Fitting a Minibinder to the Surface of Ten1

A surface that mixes greasy side chains with charged ones poses a chemical problem: a binder must cover the hydrophobic groups without stranding the polar groups beside them. Such is this site on Ten1, a subunit of the CST complex from Pleosporales, where arginines and lysines lie among aliphatic and aromatic residues. All structures and binding outcomes described here are computed, not measured.

The target sequence is: MSGPVPSTLVLLSDLPQCAPGSKVRFLGCVDEYLVKTATLRLTHNHPVSASPVVANLDIEHVLERAKQRDVDVGTWLNVIGYVQQRKEKGVFVQAVAMWDAGNIDLEVYAKALQARKSAS

The starting binder, 92 residues long, is: SLEKVINEVLDYVPGISLIALEDNYIEMHFNAKELGIEESEIKKLKSFKGVKVKKKGSGKVVVKVENLSEEIKKYLEKLFKKLIERYKKKEN

Modelled complex:
């Protein structure tokens, strides 16, 4: 209403526990771009797991501003978006913003996220 | 405090990929073009003792500070507060 809604910084693997409508901020690596539905499939295998969570990111609303590199397989993206309730099984997020994270040390990222949780 | 300002900037502002803060160290990854950070502001940051700045192209910047002095903390607080204010103005 007045002022923007704050996002919650989470691990991609935590997204299944986030309620629909939650505004989240997370890091994921592009595994696949489904052009027909304007969807990026994102993964972040940390901690290392045999069955990592996949986030289905709807980029329709941010596509006009996306750089070509943002949709390339292997690109690490930061995302701000809203968790969606859908009939299909899986994790669905509607992107509000996304940007190339560059070459981030994933252990440093995980430690920083954990420290932020402990401080709050 | 710097910790509070960092939490607020990460709550709202896109274009920042990582801020890792410890007692005497900070590491930041961000896109200066996305944030609207001027080259003069980056040069000022680079002028502090113990600050290393690496530009990665396409506006991407990595900043590492090994001796996080109170002077640097105050500068970062000012910079982040400006980013928060700018973002909130754009939302209105």
């Amino acid at each position: 209403m007045s002022g923007p809604v704050p996002s919650t910084l989470v691990l991609l693997s935590d997204l299944p526990q986030c309620a629909p409508g939650s505004k989240v901020r997370f890091l994921g690596c592009v595994d696949e771009y489904l052009v027909k539905t304007a969807t990026l499939r994102l993964t972040h295998n940390h901690p290392v797991s045999a069955s990592p969570v996949v986030a289905n990111l709807d980029i329709e609303h941010v596509l006009e501003r996306a750089k070509q590199r943002d949709v390339d397989v292997g690109t690490w993206l930061n995302v701000i978006g809203y968790v969606q309730q859908r009939k299909e099984k899986g994790v669905f997020v509607q992107a509000v913003a996304m940007w190339d994270a560059g070459n981030i040390d994933l252990e440093v990222y995980a430690k920083a996220l954990q420290a932020r949780k402990s401080a709050s | 405090s710097l910790e509070k300002v960092i939490n607020e900037v990460l709550d709202y502002v896109p274009g920042i990929s990582l801020i890792a803060l410890e007692d005497n160290y900070i590491e930041m990854h961000f896109n200066a073009k996305e944030l609207g950070i001027e080259e003069s502001e980056i040069k000022k940051l680079k002028s502090f003792k113990g600050v290393k700045v690496k530009k990665k192209g396409s506006g991407k910047v990595v900043v590492k500070v090994e001796n996080l002095s109170e002077e640097i903390k105050k500068y970062l607080e000012k910079l982040f507060k400006k980013l928060i204010e700018r973002y909130k103005k754009k939302e209105n």

Each step makes one or two swaps in the template, the best binder so far, and is judged against it.

The Ala20→Leu/Lys88→Phe mutation is predicted to boost affinity for the target. Ala20, on the binder's first strand, only grazes target Val108 and Ala112, whereas the longer leucine rests against Lys111 and Ala112 of that target helix. In the binder's third helix, Phe88 lies against target Pro4, as the lysine did. Elsewhere, binder Glu34 loses its salt bridge to target Lys67. Better hydrophobic cover may explain the gain, but neither swap can be credited alone. Both enter the template.

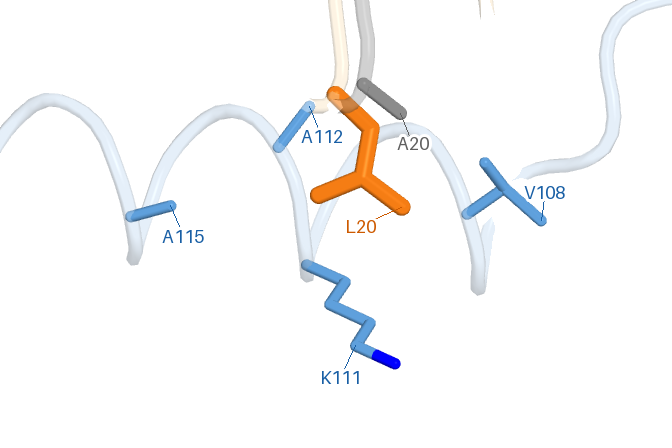
Ala20→Leu beside target Val108, Lys111, Ala112 and Ala115, with the old side chain gray, the new one orange and target residues blue. In every panel, a dashed line is a polar contact in that particular model; some don't hold up in repeat predictions, and the text doesn't count them.

Our model suggests that Lys60→Asn does not affect recognition of the target. Lys60, on the binder's fourth strand, forms a salt bridge with target Asp100 but also sits near the like charge of Arg69. Asparagine gives up both and merely brushes the target loop from Asp100 to Gly102. The lost attraction and the relieved repulsion may cancel. The template keeps its lysine.

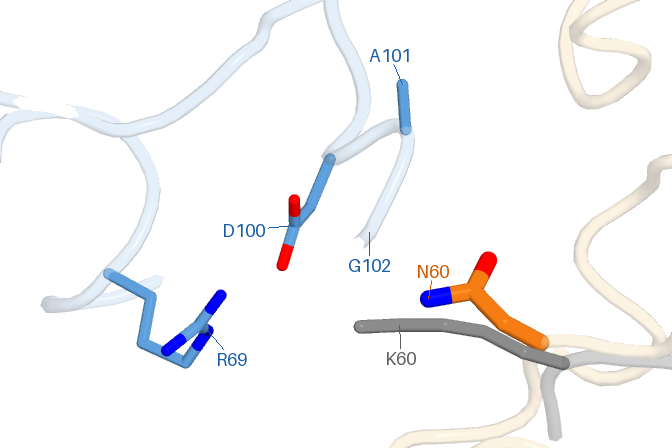
Lys60→Asn near target Arg69, Asp100, Ala101 and Gly102.

When Leu10→Ala/Ile16→Leu is introduced, the predicted complex is far weaker. In the template, Leu10 of the first helix leans on target Arg116, and its backbone and that of loop residue Ile16 both hydrogen-bond to target Arg25. The variant cannot be placed reliably on the target, so it has no contacts to compare. Lost bulk at position 10 or altered branching at 16 might unsettle the backbone around Arg25. The pair is dropped.

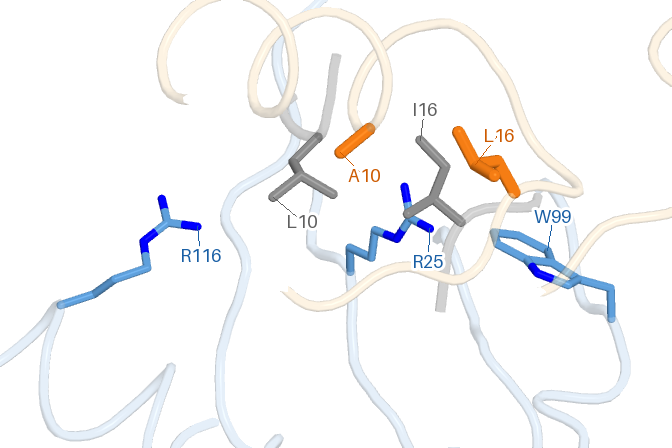
Leu10→Ala/Ile16→Leu with target Arg25, Trp99 and Arg116.

Predicted binding by the Leu18→Tyr variant surpasses that of the template. Leu18, on the first strand, meets a hydrophobic patch formed by target Ile104, Val108, Tyr109 and Ala112. Tyrosine keeps the first three of these partners, and its broad ring probably suits the patch better. The neighboring binder strand also engages: Glu27 settles against target Val108, while His29 touches target Ile104 and hydrogen-bonds to the backbone of Ala101. Tyr18 is carried forward.

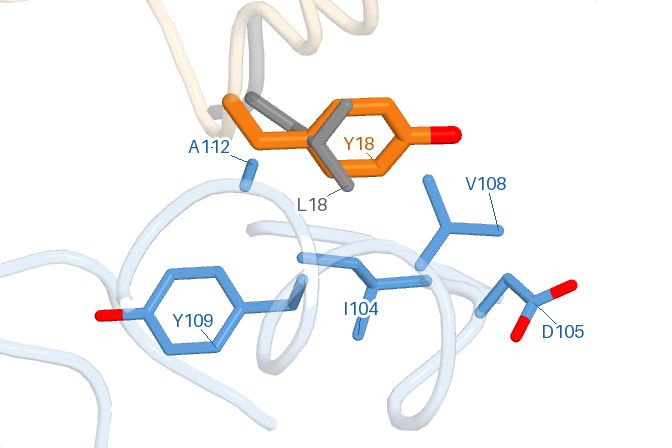
Leu18→Tyr among target Ile104, Asp105, Val108, Tyr109 and Ala112.

When you put Ser58→Asn into the binder, predicted affinity holds. Neither side chain makes a lasting contact with the target from this loop, so exchanging one small polar group for another has little to act on. Serine stays.

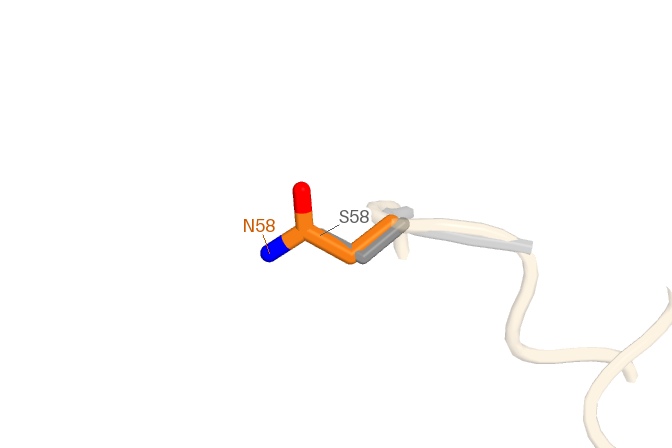
Ser58→Asn, with no target residue close enough to be drawn.

Leu10→Arg/Glu27→Gln: a worse binder, by prediction. Arg10 keeps the backbone hydrogen bond to target Arg25 and still lies along target Arg116, but now sets positive charge against positive charge. Binder Asn7 also loses its backbone hydrogen bond to Arg116, and Gln27 on the second strand retains only a glancing contact with target Val108. Repulsion is a plausible cause, although the glutamine may contribute. Neither swap is kept.

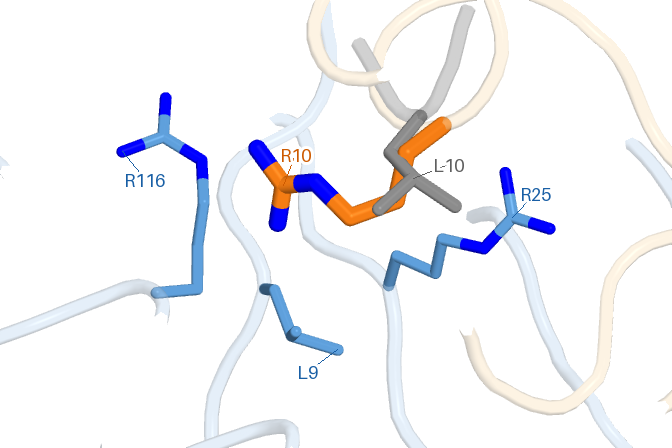
Leu10→Arg near target Leu9, Arg25 and Arg116.

The Pro14→Ala mutation is expected to spare affinity. From the loop after the binder's first helix, proline covers Ile80, Ala97 and Trp99 on the target's strands. Alanine reaches only Trp99, while the backbone of binder Leu10 gains a hydrogen bond to target Ser7. That bond may offset the lost packing, or the packing may matter little. Proline remains.

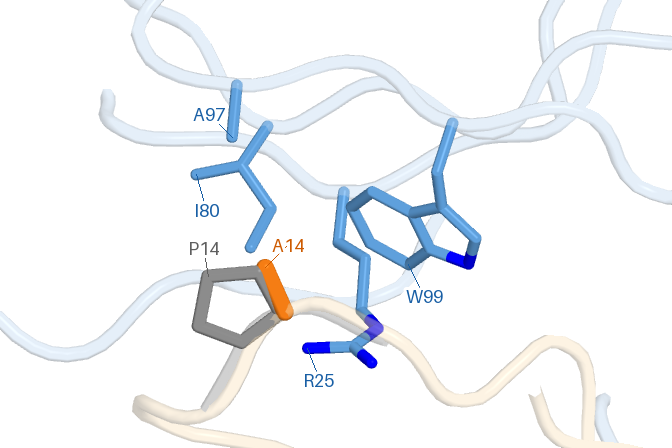
Pro14→Ala facing target Arg25, Ile80, Ala97 and Trp99.

Our model suggests that Lys60→Asn, now made in the template carrying Tyr18, enhances recognition of the target. The lysine's salt bridge to target Asp100 and its proximity to Arg69 again disappear, but this time asparagine hydrogen-bonds to the backbone of Asp100. Binder Tyr18 also reaches target Ala112, and binder Lys56 meets target Asn103. The new bond may be what tips a previously even trade, which suggests that a swap's value depends on its surroundings. Asn60 joins the template.

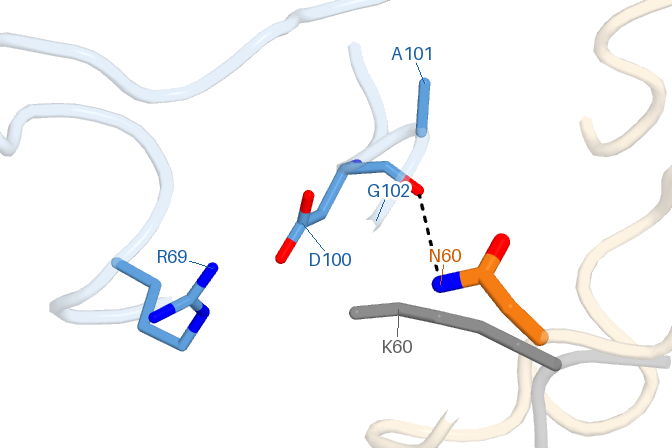
Lys60→Asn in the Tyr18 template, near target Arg69, Asp100, Ala101 and Gly102.

When Asn7→Ser/Glu91→Lys is introduced, the modelled complex is no different in strength. In the first helix, serine reproduces asparagine's backbone and side-chain hydrogen bonds to target Arg116. In the third, lysine lies against target Pro4 as glutamate did, which suggests that charge matters little there. Binder Lys56 and Ser58 gain hydrogen bonds to the target and Glu27 leaves target Val108, with no net benefit. The template is unchanged.

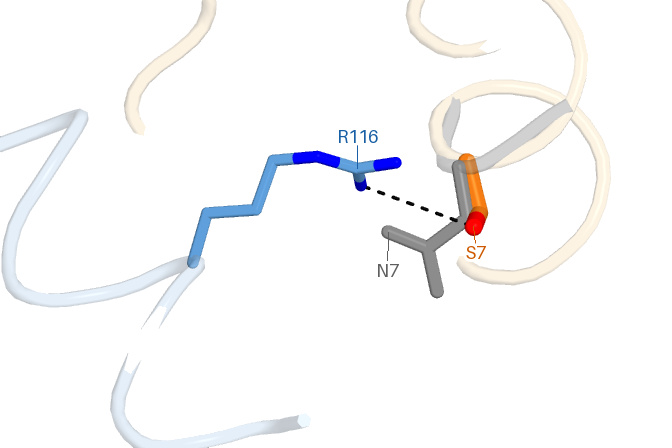
Asn7→Ser beside target Arg116.

Computed binding by the Phe88→Leu variant resembles that of the template. Both side chains rest on target Pro4, so this contact does not appear to need an aromatic ring. Phe88 is retained.

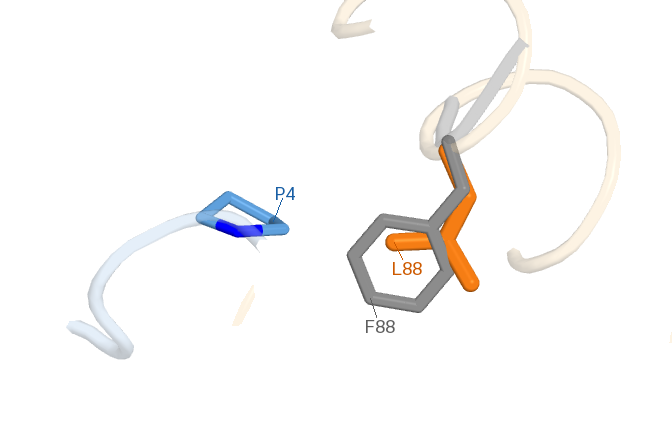
Phe88→Leu against target Pro4.

When you put Glu34→Trp/Lys56→Asp into the binder, expected affinity holds. Loop residue Glu34 pairs with target Lys67 and touches Trp99; tryptophan gives up the salt bridge and lies against target Arg65 and Trp99. On the third strand, Asp56 only skims target Gly102 and Asn103, loosening the lysine's contact with the latter. Added packing may balance these losses, and the pair is set aside.

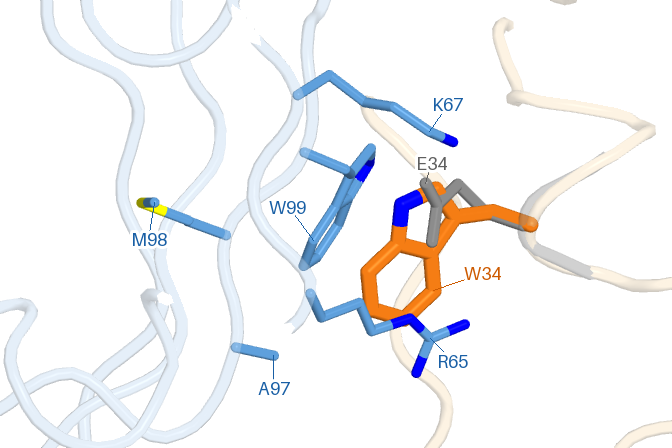
Glu34→Trp near target Arg65, Lys67, Ala97, Met98 and Trp99.

His29→Tyr: no predicted change in binding. From the second strand, histidine hydrogen-bonds to the backbone of target Ala101 and touches Ile104. Tyrosine extends both hydrogen bonding and packing across target Ala101, Asn103 and Ile104, and binder Lys56 and Ser58 gain bonds nearby. However, binder Glu27 leaves target Val108 and Glu34 loses its salt bridge. A richer local network need not improve the whole interface, and histidine stays.

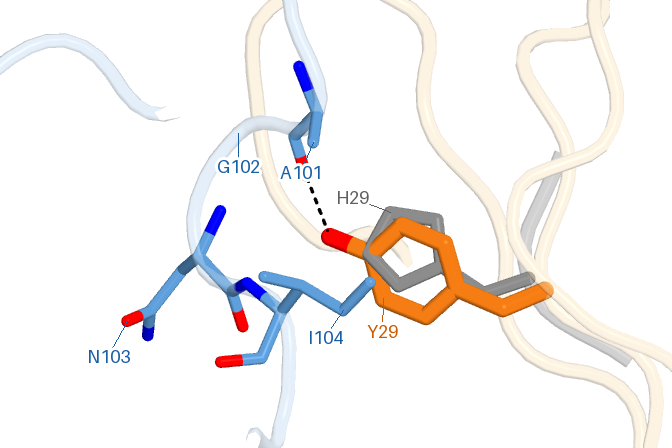
His29→Tyr along target Ala101, Gly102, Asn103 and Ile104.

The Glu91→Trp mutation is predicted to spare affinity. Tryptophan keeps the contact with target Pro4 and adds Gly3, but this end of the target chain probably offers a large ring little to bury. Glu91 remains.

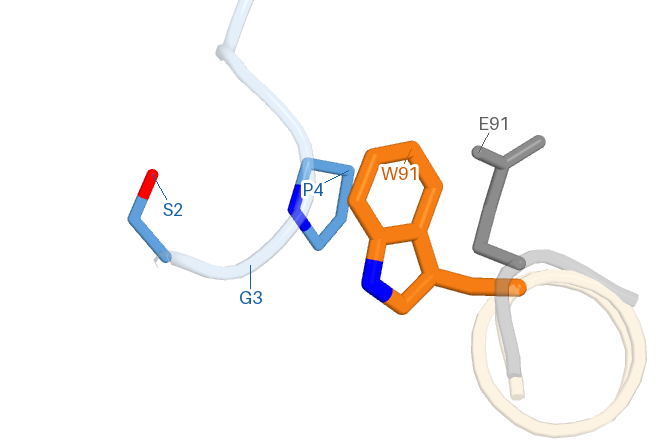
Glu91→Trp beside target Ser2, Gly3 and Pro4.

Our model suggests that Ser58→Ile does not affect recognition. Serine here is at the very edge of contact with target Arg69 and Asp100, and isoleucine only grazes Arg69. A hydrophobic group evidently finds no more purchase than asparagine did, and the swap is not adopted.

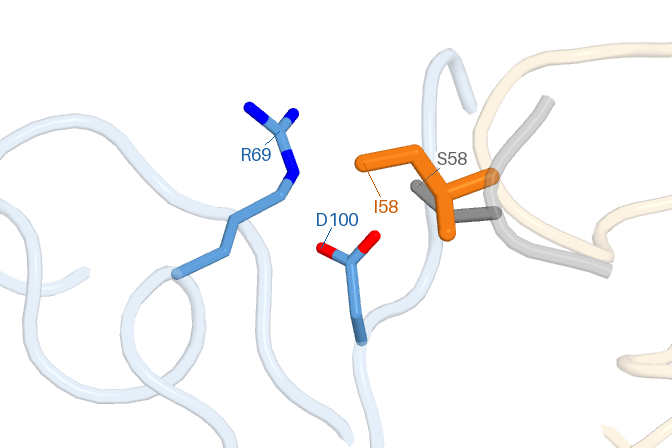
Ser58→Ile near target Arg69 and Asp100.

When Pro14→Ala is introduced into the template carrying Asn60, the predicted complex is no different in strength. Alanine again keeps target Trp99 while releasing Ile80 and Ala97. Binder Lys56 and Asn60 also lose their contacts with target Asn103 and Asp100, and no new bond compensates. The contacts do not explain this tolerance, and they caution against giving the Asn60 bond too much weight. Proline is kept.

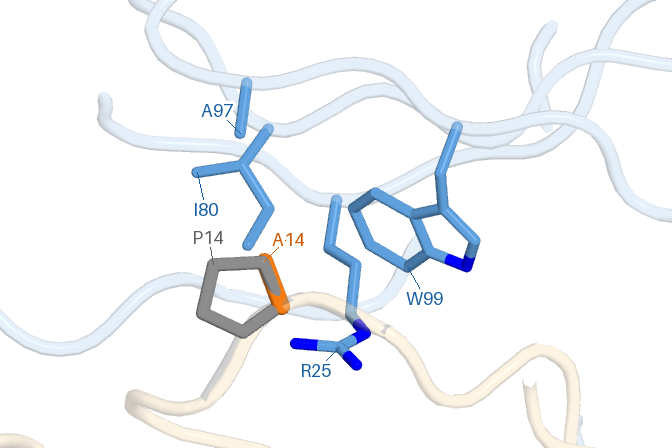
Pro14→Ala in the Asn60 template, facing target Arg25, Ile80, Ala97 and Trp99.

Predicted binding by the His29→Gly/Asn60→Gly variant trails that of the template by a wide margin. Neither glycine stays in touch with the target, so the hydrogen bonds to the backbone of target Asp100 and Ala101 vanish, along with histidine's packing on Ile104. Binder Glu34 loses its salt bridge, and a new bond from binder Asn31 to the Asp100 backbone does not make up the deficit. Glycines may also loosen the two strands, though the share of each swap is unknown. Both are discarded.

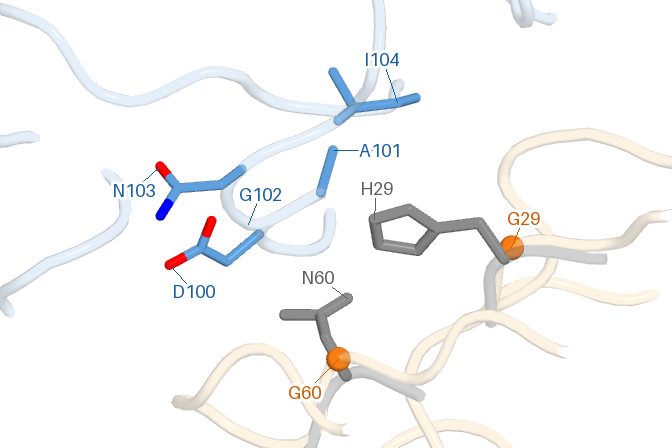
His29→Gly/Asn60→Gly opposite the target segment from Asp100 to Ile104.

When you put Gly15→Ser into the binder, modelled affinity holds. This loop position lies at the fringe of target Trp99 with either residue. Nearby contacts shuffle, with binder Ser17 gaining target Ile104 and binder Pro14 losing target Ile80, among other shifts that seem to even out. Glycine stays.

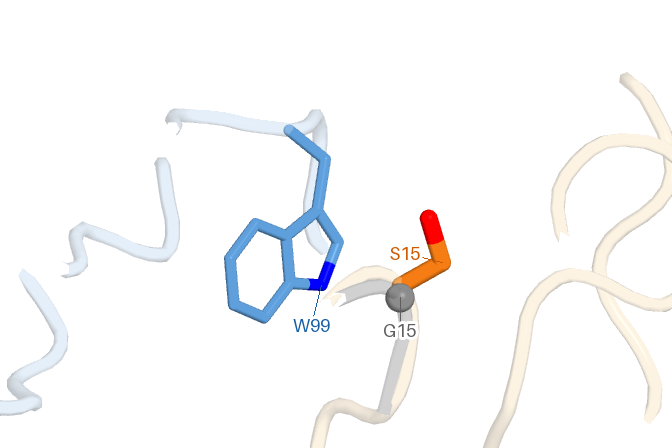
Gly15→Ser beside target Trp99.

Glu27→Leu/Glu91→Pro: no change in predicted binding. Leucine rests on target Val108 as glutamate did, while proline withdraws from target Pro4. Binder Asn31, Lys56 and Ser58 pick up hydrogen bonds to the target, which may mask a small loss, but position 91 appears undemanding. The template stands.

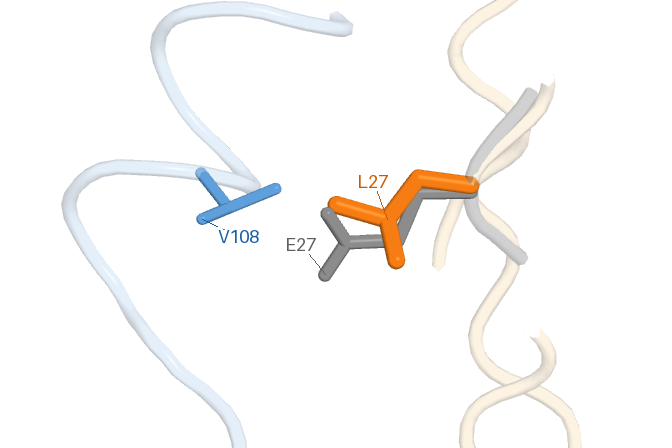
Glu27→Leu against target Val108.

The best design overall carries Leu18→Tyr/Ala20→Leu/Lys60→Asn/Lys88→Phe. It is predicted to bind far better than the starting binder, and its interface is modelled with confidence.

Its sequence is: SLEKVINEVLDYVPGISYILLEDNYIEMHFNAKELGIEESEIKKLKSFKGVKVKKKGSGNVVVKVENLSEEIKKYLEKLFKKLIERYFKKEN

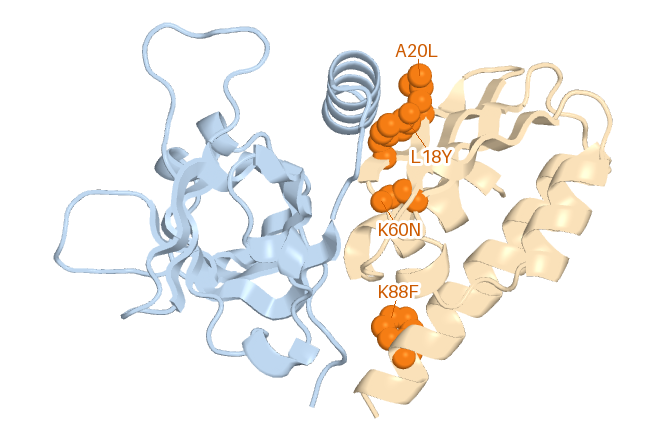
The final complex, with the target pale blue, the binder pale orange and the side chains that differ from the start shown as orange spheres.

The predictions favor a binder that covers the target's hydrophobic patch from Ile104 to Ala112 with substantial side chains. Tyrosine at binder position 18 has direct support, while leucine at 20 is supported only together with phenylalanine at 88. Along the target loop from Asp100 to Ile104, they favor side chains that can hydrogen-bond to backbone: histidine or tyrosine at binder position 29 and, with Tyr18 present, asparagine at 60. Binder Leu10 and Ile16, whose backbones hold target Arg25, are best preserved, as are the untested Asp11, which pairs with target Arg116, and Tyr12, which covers target Pro4 to Pro6.

Binder positions 7, 14, 15, 34, 56, 58 and 91 accept the substitutions tried with no predicted gain, and leucine serves as well as phenylalanine at 88. The changes to avoid, each seen only as part of a pair, are shrinking Leu10 while altering Ile16, placing a positive charge at position 10 beside target Arg116, and stripping positions 29 and 60 down to glycine.